A serine on a stretch of β-strand, offering both its hydroxyl and its backbone for hydrogen bonding, was the landmark of this site on a PaaI family thioesterase from Parahaliea. The binder was a helical minibinder of 93 residues.

Target sequence: MIDYHKEYGHLSGLERMRLFERDVEARFGMAANLGYEVASIAEGSVVYIYTPQESHINLIGGVHGGALASLLDTAMGGAAMTTLAPGERHTIVDLAVKFLRSLRQGDPDVSVEASVEHRGRRLGTVTGRILSADGKLIASGTATAMIL

Starting binder: SVKEYLSDSFIEKMKRIAARLYKQNPQGFVKAFVKNALPEDQEEIKELLEGALGSEEAFVKASVKALAIIVKNRGMEPEEARKFLVISYFSQN

The two are predicted to dock like this:
Amino acid sequence: MIDYHKEYGHLSGLERMRLFERDVEARFGMAANLGYEVASIAEGSVVYIYTPQESHINLIGGVHGGALASLLDTAMGGAAMTTLAPGERHTIVDLAVKFLRSLRQGDPDVSVEASVEHRGRRLGTVTGRILSADGKLIASGTATAMIL
Amino acid sequence: SVKEYLSDSFIEKMKRIAARLYKQNPQGFVKAFVKNALPEDQEEIKELLEGALGSEEAFVKASVKALAIIVKNRGMEPEEARKFLVISYFSQN
């Protein structure tokens, strides 16, 4: 079992994110379940690509709102992580999500885009969006990261 | 060469992304590349990618070359170039 802070706390958050996403097969937990591909990791932002999956479908064939919320949470948390100095940690302390359009199994890939809106000493604010291949807003989110 | 501007690990990931986006919308991917190129490079990049349509393997290789042209000639970081390429593919700016 990897002690996250012991193994990686000496790296900047940007370096941590780039290491974590280098090997998709090393993922576990929610990241492995979601199965997104990382298109970009940069200071204050991430872009992921998500394929609607059968295991994420609700009872009527749409991608479950919880899966969309998890994608946004993961992306916004990742964007916040990229702003951390060595030794800093963070935790997401709130998450607000709006579901604007349905996404169904068999639909084309979507982007999950997150960026840091503001990074203060103790708190950061992040926003995120899930967009369809034709640019329509599927879901949006905001979150607050507490810097520890 | 491509390796002059792009690391091996970046190229490996770019190939996976290119394969994925090619399968979904190859023409949209060509448009995204052209949109992100300098005007003087747009026709070269368009011809390179369109010449590789019909073969995923050929297109994926052409995509790495096209991205290297963008990185080289715009003088931008590879991660930023890929970010804007993917955003443009999903109709974002």
């Amino acid at each position: 079992m990897i002690d996250y802070h012991k193994e990686y706390g000496h790296l900047s958050g940007l370096e941590r994110m780039r290491l974590f996403e280098r090997d998709v097969e090393a993922r576990f937990g929610m990241a492995a379940n979601l199965g997104y591909e990382v298109a970009s990791i940069a200071e204050g932002s991430v872009v992921y690509i998500y394929t609607p999956q059968e295991s994420h479908i609700n009872l009527i064939g749409g991608v479950h709102g919880g899966a969309l919320a998890s994608l946004l949470d993961t992306a916004m948390g990742g964007a916040a992580m990229t702003t951390l100095a060595p030794g800093e940690r963070h935790t997401i302390v709130d998450l607000a999500v709006k579901f604007l359009r349905s996404l169904r199994q068999g639909d084309p890939d979507v982007s999950v885009e997150a960026s840091v809106e503001h990074r203060g000493r103790r708190l950061g604010t992040v926003t995120g969006r899930i967009l369809s291949a034709d640019g329509k807003l599927i879901a949006s989110g905001t979150a607050t990261a507490m810097i520890l | 060469s491509v390796k002059e501007y792009l690391s091996d690990s970046f190229i490996e990931k770019m190939k996976r992304i290119a394969a994925r986006l090619y399968k979904q919308n190859p023409q949209g991917f060509v448009k995204a590349f052209v949109k992100n190129a300098l005007p003087e490079d747009q026709e070269e990049i368009k011809e390179l990618l369109e010449g590789a349509l019909g073969s995923e393997e050929a297109f994926v290789k052409a995509s790495v070359k096209a991205l290297a042209i963008i990185v080289k000639n715009r003088g931008m970081e590879p991660e930023e170039a890929r970010k804007f390429l993917v955003i443009s593919y999903f109709s974002q700016n």

Every structure here, and every gain, loss or tie in binding, was a computational estimate rather than a measurement.

At the start, binder helix 5 lay against that serine, target S40, and the neighbouring strands, while helix 1 reached from target E37 to the loop at P108 and D109. Each design was made by editing the best binder so far, the incumbent.

## Design 1: S9F

Binder S9, in helix 1, had no steady target contact. After S9F, the binder was predicted to bind about as before, so the incumbent stayed. The ring packed on target E21 and R22, and binder K13 also reached E21. Binder E79 gained a salt bridge to target R18 but lost its hydrogen bond to the I41 backbone, so gains and losses may have cancelled.

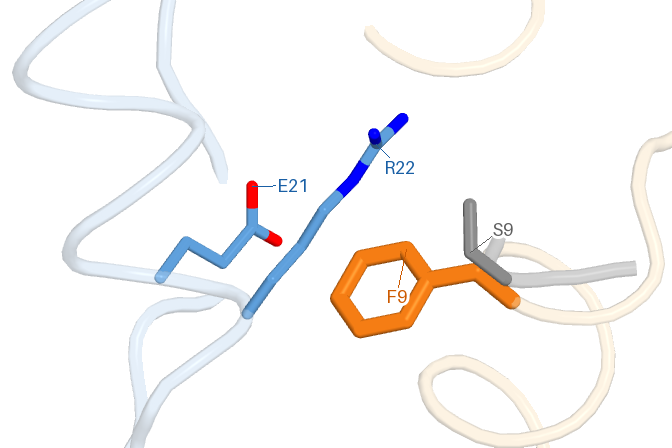
S9F beside target E21 and R22, with the old side chain gray, the new one orange and target residues blue. In every panel, a dashed line is a polar contact in that particular model; some don't hold up in repeat predictions, and the text doesn't count them.

## Design 2: K35E/E79F

Binder K35, in helix 2, made no lasting contact, whereas E79, in helix 5, hydrogen-bonded to the backbone of target I41 and, through its own backbone, to S40. The pair was modelled as a far worse binder and dropped. No reliable binding mode emerged. Losing the polar side chain at 79 was a plausible cause, though K35E could have contributed.

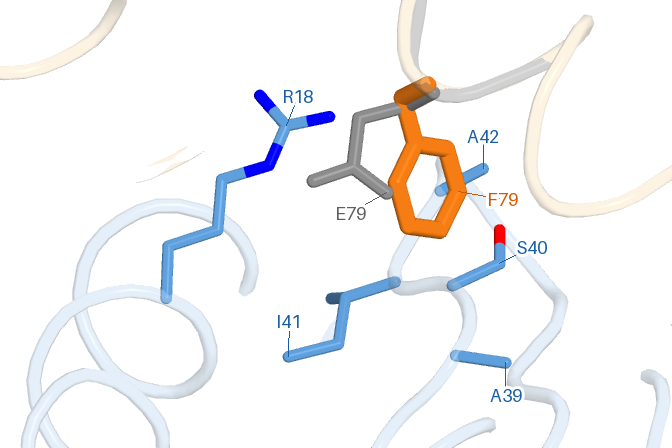
E79F overlaid on the earlier pose, near target R18, S40 and I41.

## Design 3: I17Y/Q92V

Binder I17, in helix 1, rested on target E37, A39 and I49, and Q92, in helix 5, grazed target G135. Predicted binding was severely impaired, and the model could not place the variant with confidence. Tyrosine may have been too bulky against the strands, but the edits were not separated.

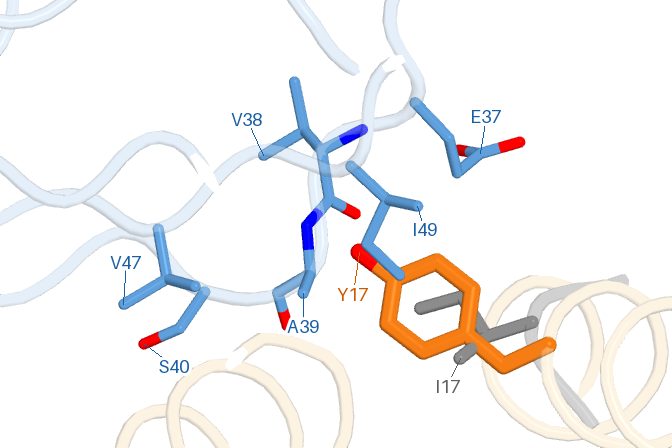
I17Y overlaid on the earlier pose, near target E37, A39 and I49.

## Design 4: K83M

Binder K83, in helix 5, lay against target S40 and hydrogen-bonded to S45. With K83M, the binder was expected to hold the target more strongly, and it became the incumbent. Methionine made a backbone hydrogen bond to target S40 and spread across S40, I41, A42, S45, V46 and V47. A flexible, uncharged chain probably suited this patch better than lysine, whose charge is costly to bury.

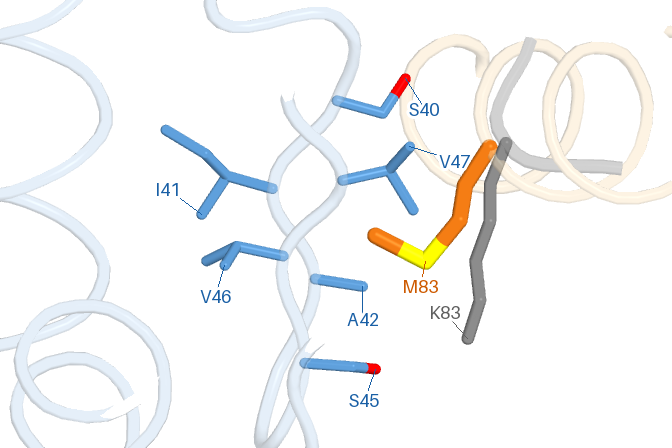
K83M among target S40, I41, A42, S45, V46 and V47.

## Design 5: S9Q/Q24P/E79L/F90Q

Binder S9 brushed target R22, Q24 in helix 1 met target P108 and D109, and E79 bonded to target S40 and I41. Binder F90, in helix 5, covered target I49, D109, V110, S111 and A133. Computed binding deteriorated sharply versus the incumbent, leaving no trustworthy complex. Proline in a helix, a lost carboxylate and a lost aromatic ring were all reasonable suspects.

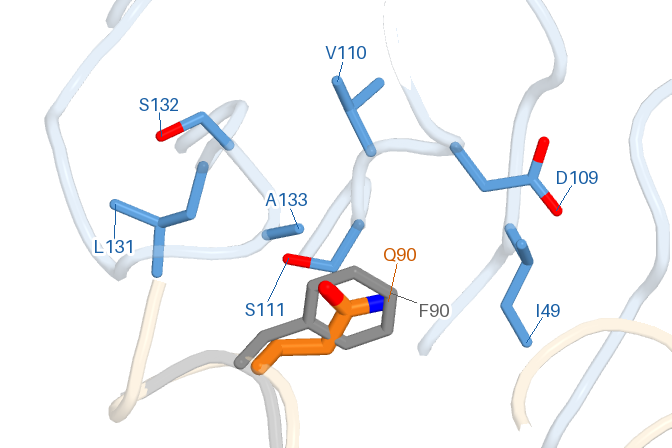
F90Q overlaid on the earlier pose, near target I49, V110, S111 and A133.

## Design 6: I17V/E79D

Binder I17 touched target A39, and E79 held target S40 and I41 while sitting near the like charge of E21. In silico, affinity declined steeply, and the binder's placement became uncertain. Both edits kept the chemistry but shortened the side chain, suggesting that reach mattered at one position or both.

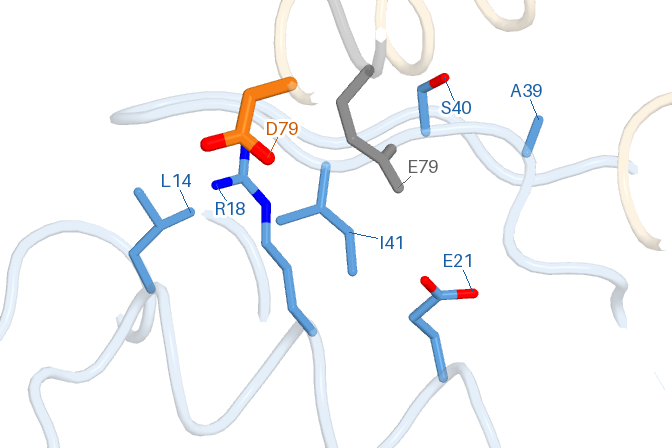
E79D overlaid on the earlier pose, near target R18, E21, S40 and I41.

## Design 7: Y89F

Binder Y89, in helix 5, only skimmed target A133. After Y89F, the binder was predicted to bind far more loosely, and the K83M design remained the incumbent. No dependable pose was found. So marginal a contact did not explain why removing a hydroxyl cost so much.

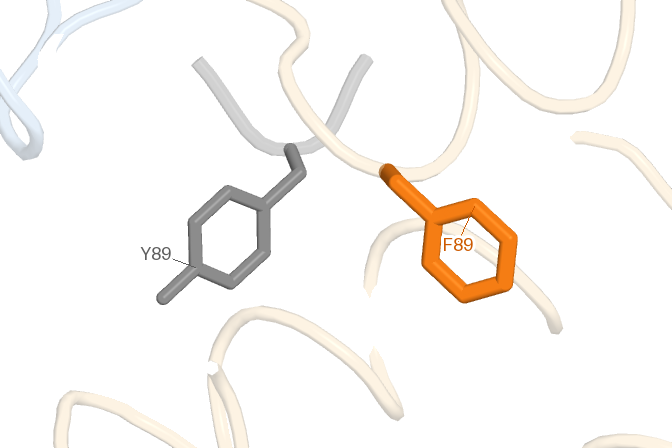
Y89F overlaid on the earlier pose, with no target residue close enough to draw.

## Design 8: S9F/Q42A/R82L/I87T

Binder S9 grazed target R22, and Q42, in helix 3, had no steady partner. In helix 5, R82 hydrogen-bonded to target S40 and the A39 backbone, and I87 leaned on target V47. This set was modelled as a better binder, and all four edits were carried forward.

F9 now packed on target E21 and R22, L82 on target A39 and T87 on target E113, while binder A42 stayed unengaged. Binder K13 moved its hydrogen bond from the backbone of target V38 to that of A39, and M83 lost some contact. The interface seemed to have resettled, and no single edit could be credited from this comparison.

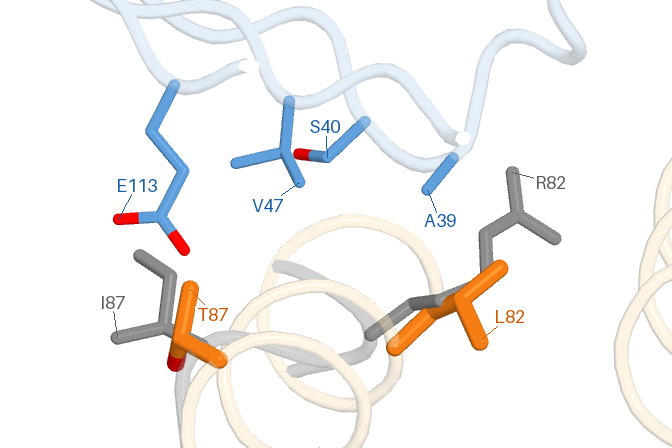
I87T and R82L with target A39, S40, V47 and E113.

## Design 9: F9L

Binder F9 lay across target E21 and R22. Predicted binding of the F9L variant was impaired, so phenylalanine stayed. Leucine scarcely reached target R22, and binder F90 lost target S132, although M83 packed more widely. The broad ring probably covered the aliphatic stems of those charged residues better than leucine could.

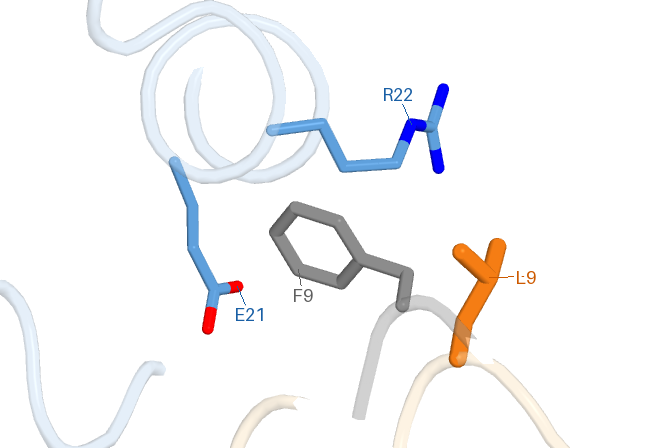
F9L beside target E21 and R22.

## Design 10: F9S/L67A/M83A/T87I

Binder F9 touched target E21 and R22, M83 target S40 and V47, and T87 target E113. L67, in binder helix 4, had no regular contact. Edited this way, the binder was expected to bind much less strongly, and it had no convincing pose. Shrinking positions 9 and 83 probably removed useful packing, and L67A might have loosened the binder's own fold.

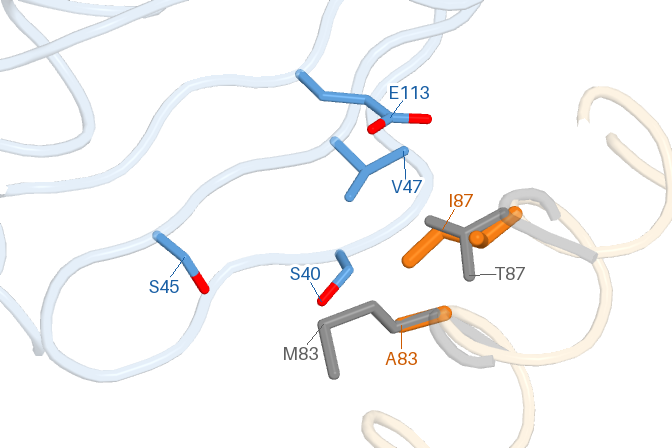
M83A and T87I with target S40, S45, V47 and E113.

## Design 11: L6F

Binder L6 sat in a loop without steady target contact. Computed binding improved with L6F, making this the new incumbent. F6 did not engage the target either, but binder E79 added a hydrogen bond to target S40, and M83 picked up target V46. The effect was presumably indirect, perhaps through packing within the binder.

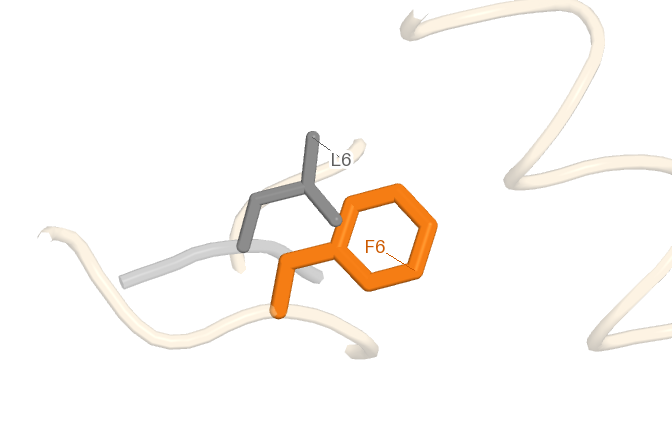
L6F, with no target residue close enough to draw.

## Design 12: Q24L/Y89F

Binder Q24 rested on target P108 and D109 and hydrogen-bonded to the D109 backbone, while Y89 brushed target A133. In silico, affinity improved over the incumbent, and both edits were kept.

L24 gave up the hydrogen bond but packed on target P108, D109 and A133, and F89 remained peripheral. Binder F90 gained target L131, while it and V86 left target I49. Leucine plausibly suited the nonpolar proline and alanine, though it was never tested alone. Y89F had fared very badly in design 7, so its effect apparently depended on the surrounding sequence.

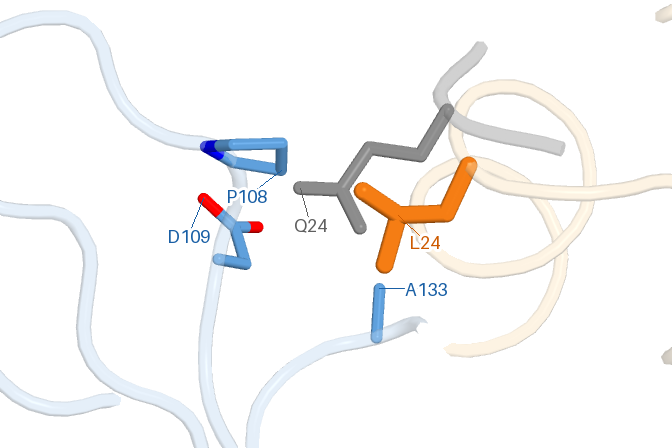
Q24L with target P108, D109 and A133.

## Design 13: F90D/N93H

Binder F90 covered target V110, S111, L131, S132 and A133, and the terminal N93 skimmed target D134 and G135. After F90D/N93H, predicted binding was far looser, with no reliable complex. Aspartate would replace a broad nonpolar contact with a charge near target E113 and D134, a likely cause, though not an isolated one.

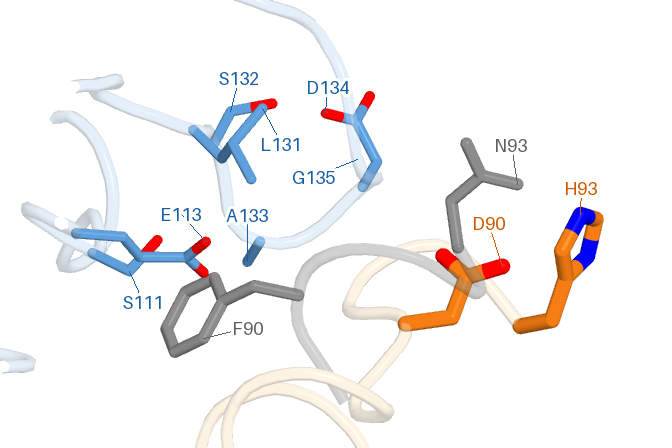
F90D and N93H overlaid on the earlier pose, near target E113, L131, A133 and D134.

## Design 14: E79R

Binder E79 hydrogen-bonded to target S40 and the I41 backbone, despite the nearby negative charge of target E21. E79R was modelled as a worse binder and set aside. Arginine formed a salt bridge with target E21 and packed on R18, but approached the positive charges of R18 and R22. Of the old hydrogen bonds, only the one from its own backbone to S40 survived. Glutamate's ability to accept hydrogen bonds was probably worth more than the new ion pair.

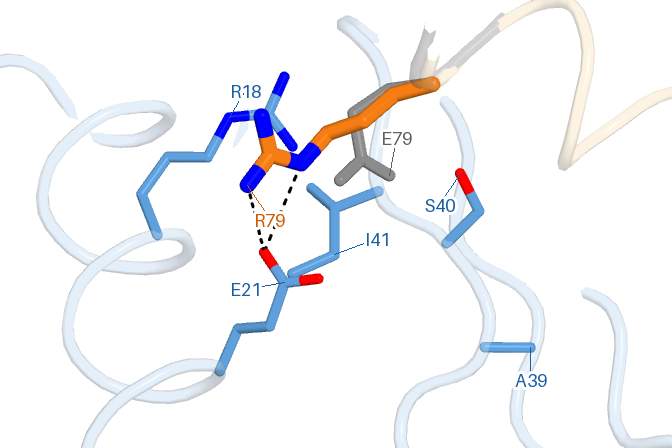
E79R with target R18, E21, S40 and I41.

## Design 15: F9R/R20H

Binder F9 lay on target E21 and R22. R20, also in helix 1, formed salt bridges with target E37 and D109, hydrogen-bonded to T51 and packed on I49. Predicted binding was heavily impaired. R9 pressed against the like-charged target R22, and H20 kept only packing on target E37 and a hydrogen bond to D109. Repulsion and the lost salt bridges could both have contributed.

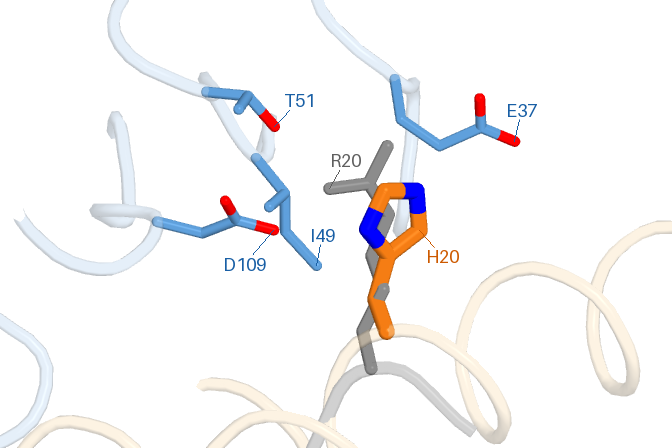
R20H with target E37, I49, T51 and D109.

## Design 16: F9I/L21T/T87S/F90Y

Binder F9 met target E21 and R22, L21 in helix 1 grazed target I49, T87 touched target E113, and F90 covered the patch around target S111 and L131. The edited binder was expected to bind much less strongly, and could not be confidently positioned. Smaller or more polar side chains may have eroded packing at several places together.

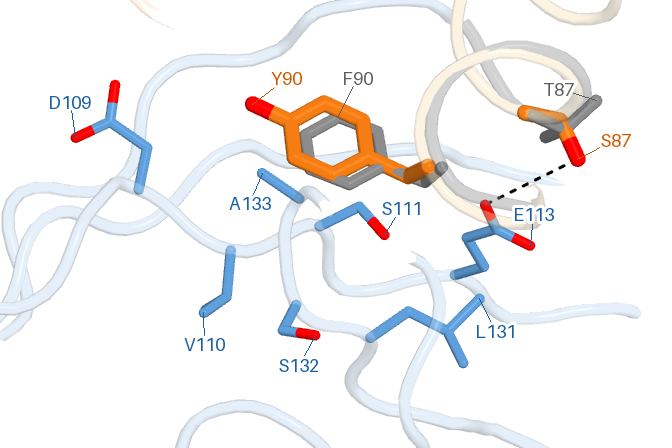
F90Y and T87S overlaid on the earlier pose, near target S111, E113, L131 and A133.

## Design 17: F9S/M83I

Binder F9 packed on target E21 and R22, and M83 spanned target S40 to A42 and S45 to V47. Computed binding deteriorated greatly versus the incumbent. S9 made no steady contact, whereas I83 kept methionine's partners except target V46. Together with design 9, that pointed toward the missing ring, although a β-branched residue in helix 5 may also have hurt.

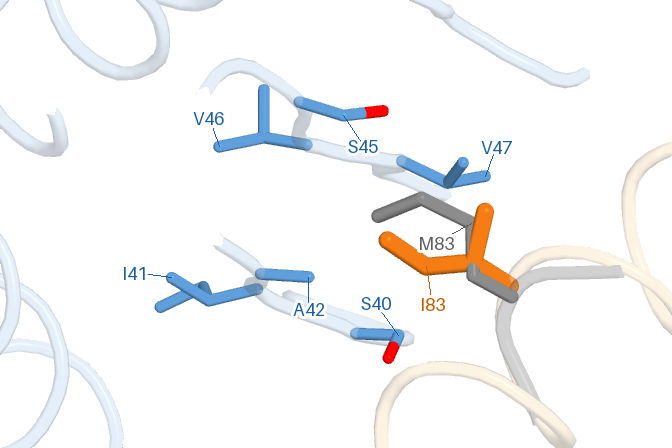
M83I among target S40, I41, A42, S45, V46 and V47.

## The overall best and what the target wanted

Design 12 finished as the best, carrying L6F/S9F/Q24L/Q42A/R82L/K83M/I87T/Y89F. It had a confidently modelled interface and was predicted to bind far better than the start.

Final binder: SVKEYFSDFFIEKMKRIAARLYKLNPQGFVKAFVKNALPEDAEEIKELLEGALGSEEAFVKASVKALAIIVKNRGMEPEEALMFLVTSFFSQN

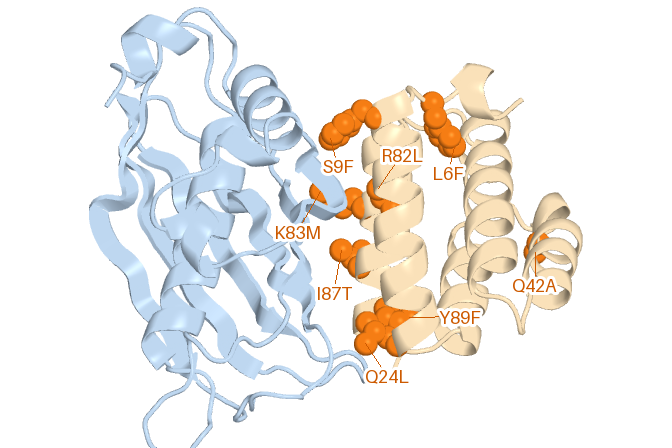
The final complex, with the target pale blue, the binder pale orange and side chains that differ from the start as orange spheres.

On binder helix 5, the predictions favored methionine at 83 across the target strands around S40 and V47, and glutamate at 79 to hydrogen-bond with target S40 and I41. They also favored phenylalanine at 90 against target V110, S111 and L131 to A133, although that position was only changed alongside others. Binder V86 and T87 filled in against target V47 and E113.

On helix 1, they favored phenylalanine at 9 over target E21 and R22, at least in the later designs. The best model also placed K13 by target E21, R16 and R20 against the acidic target E37, with R20 reaching D109, I17 on target A39 and I49, and leucine at 24 by target P108 and A133. Away from the interface, phenylalanine was preferred to leucine at binder position 6.

The predictions disfavored reversing the charge at binder position 79 or giving up the ring at 9, as well as combinations that resized 17, shortened 20 or 83, or made 90 more polar. Even a conservative edit at the rim, such as Y89F, needed checking in each new background.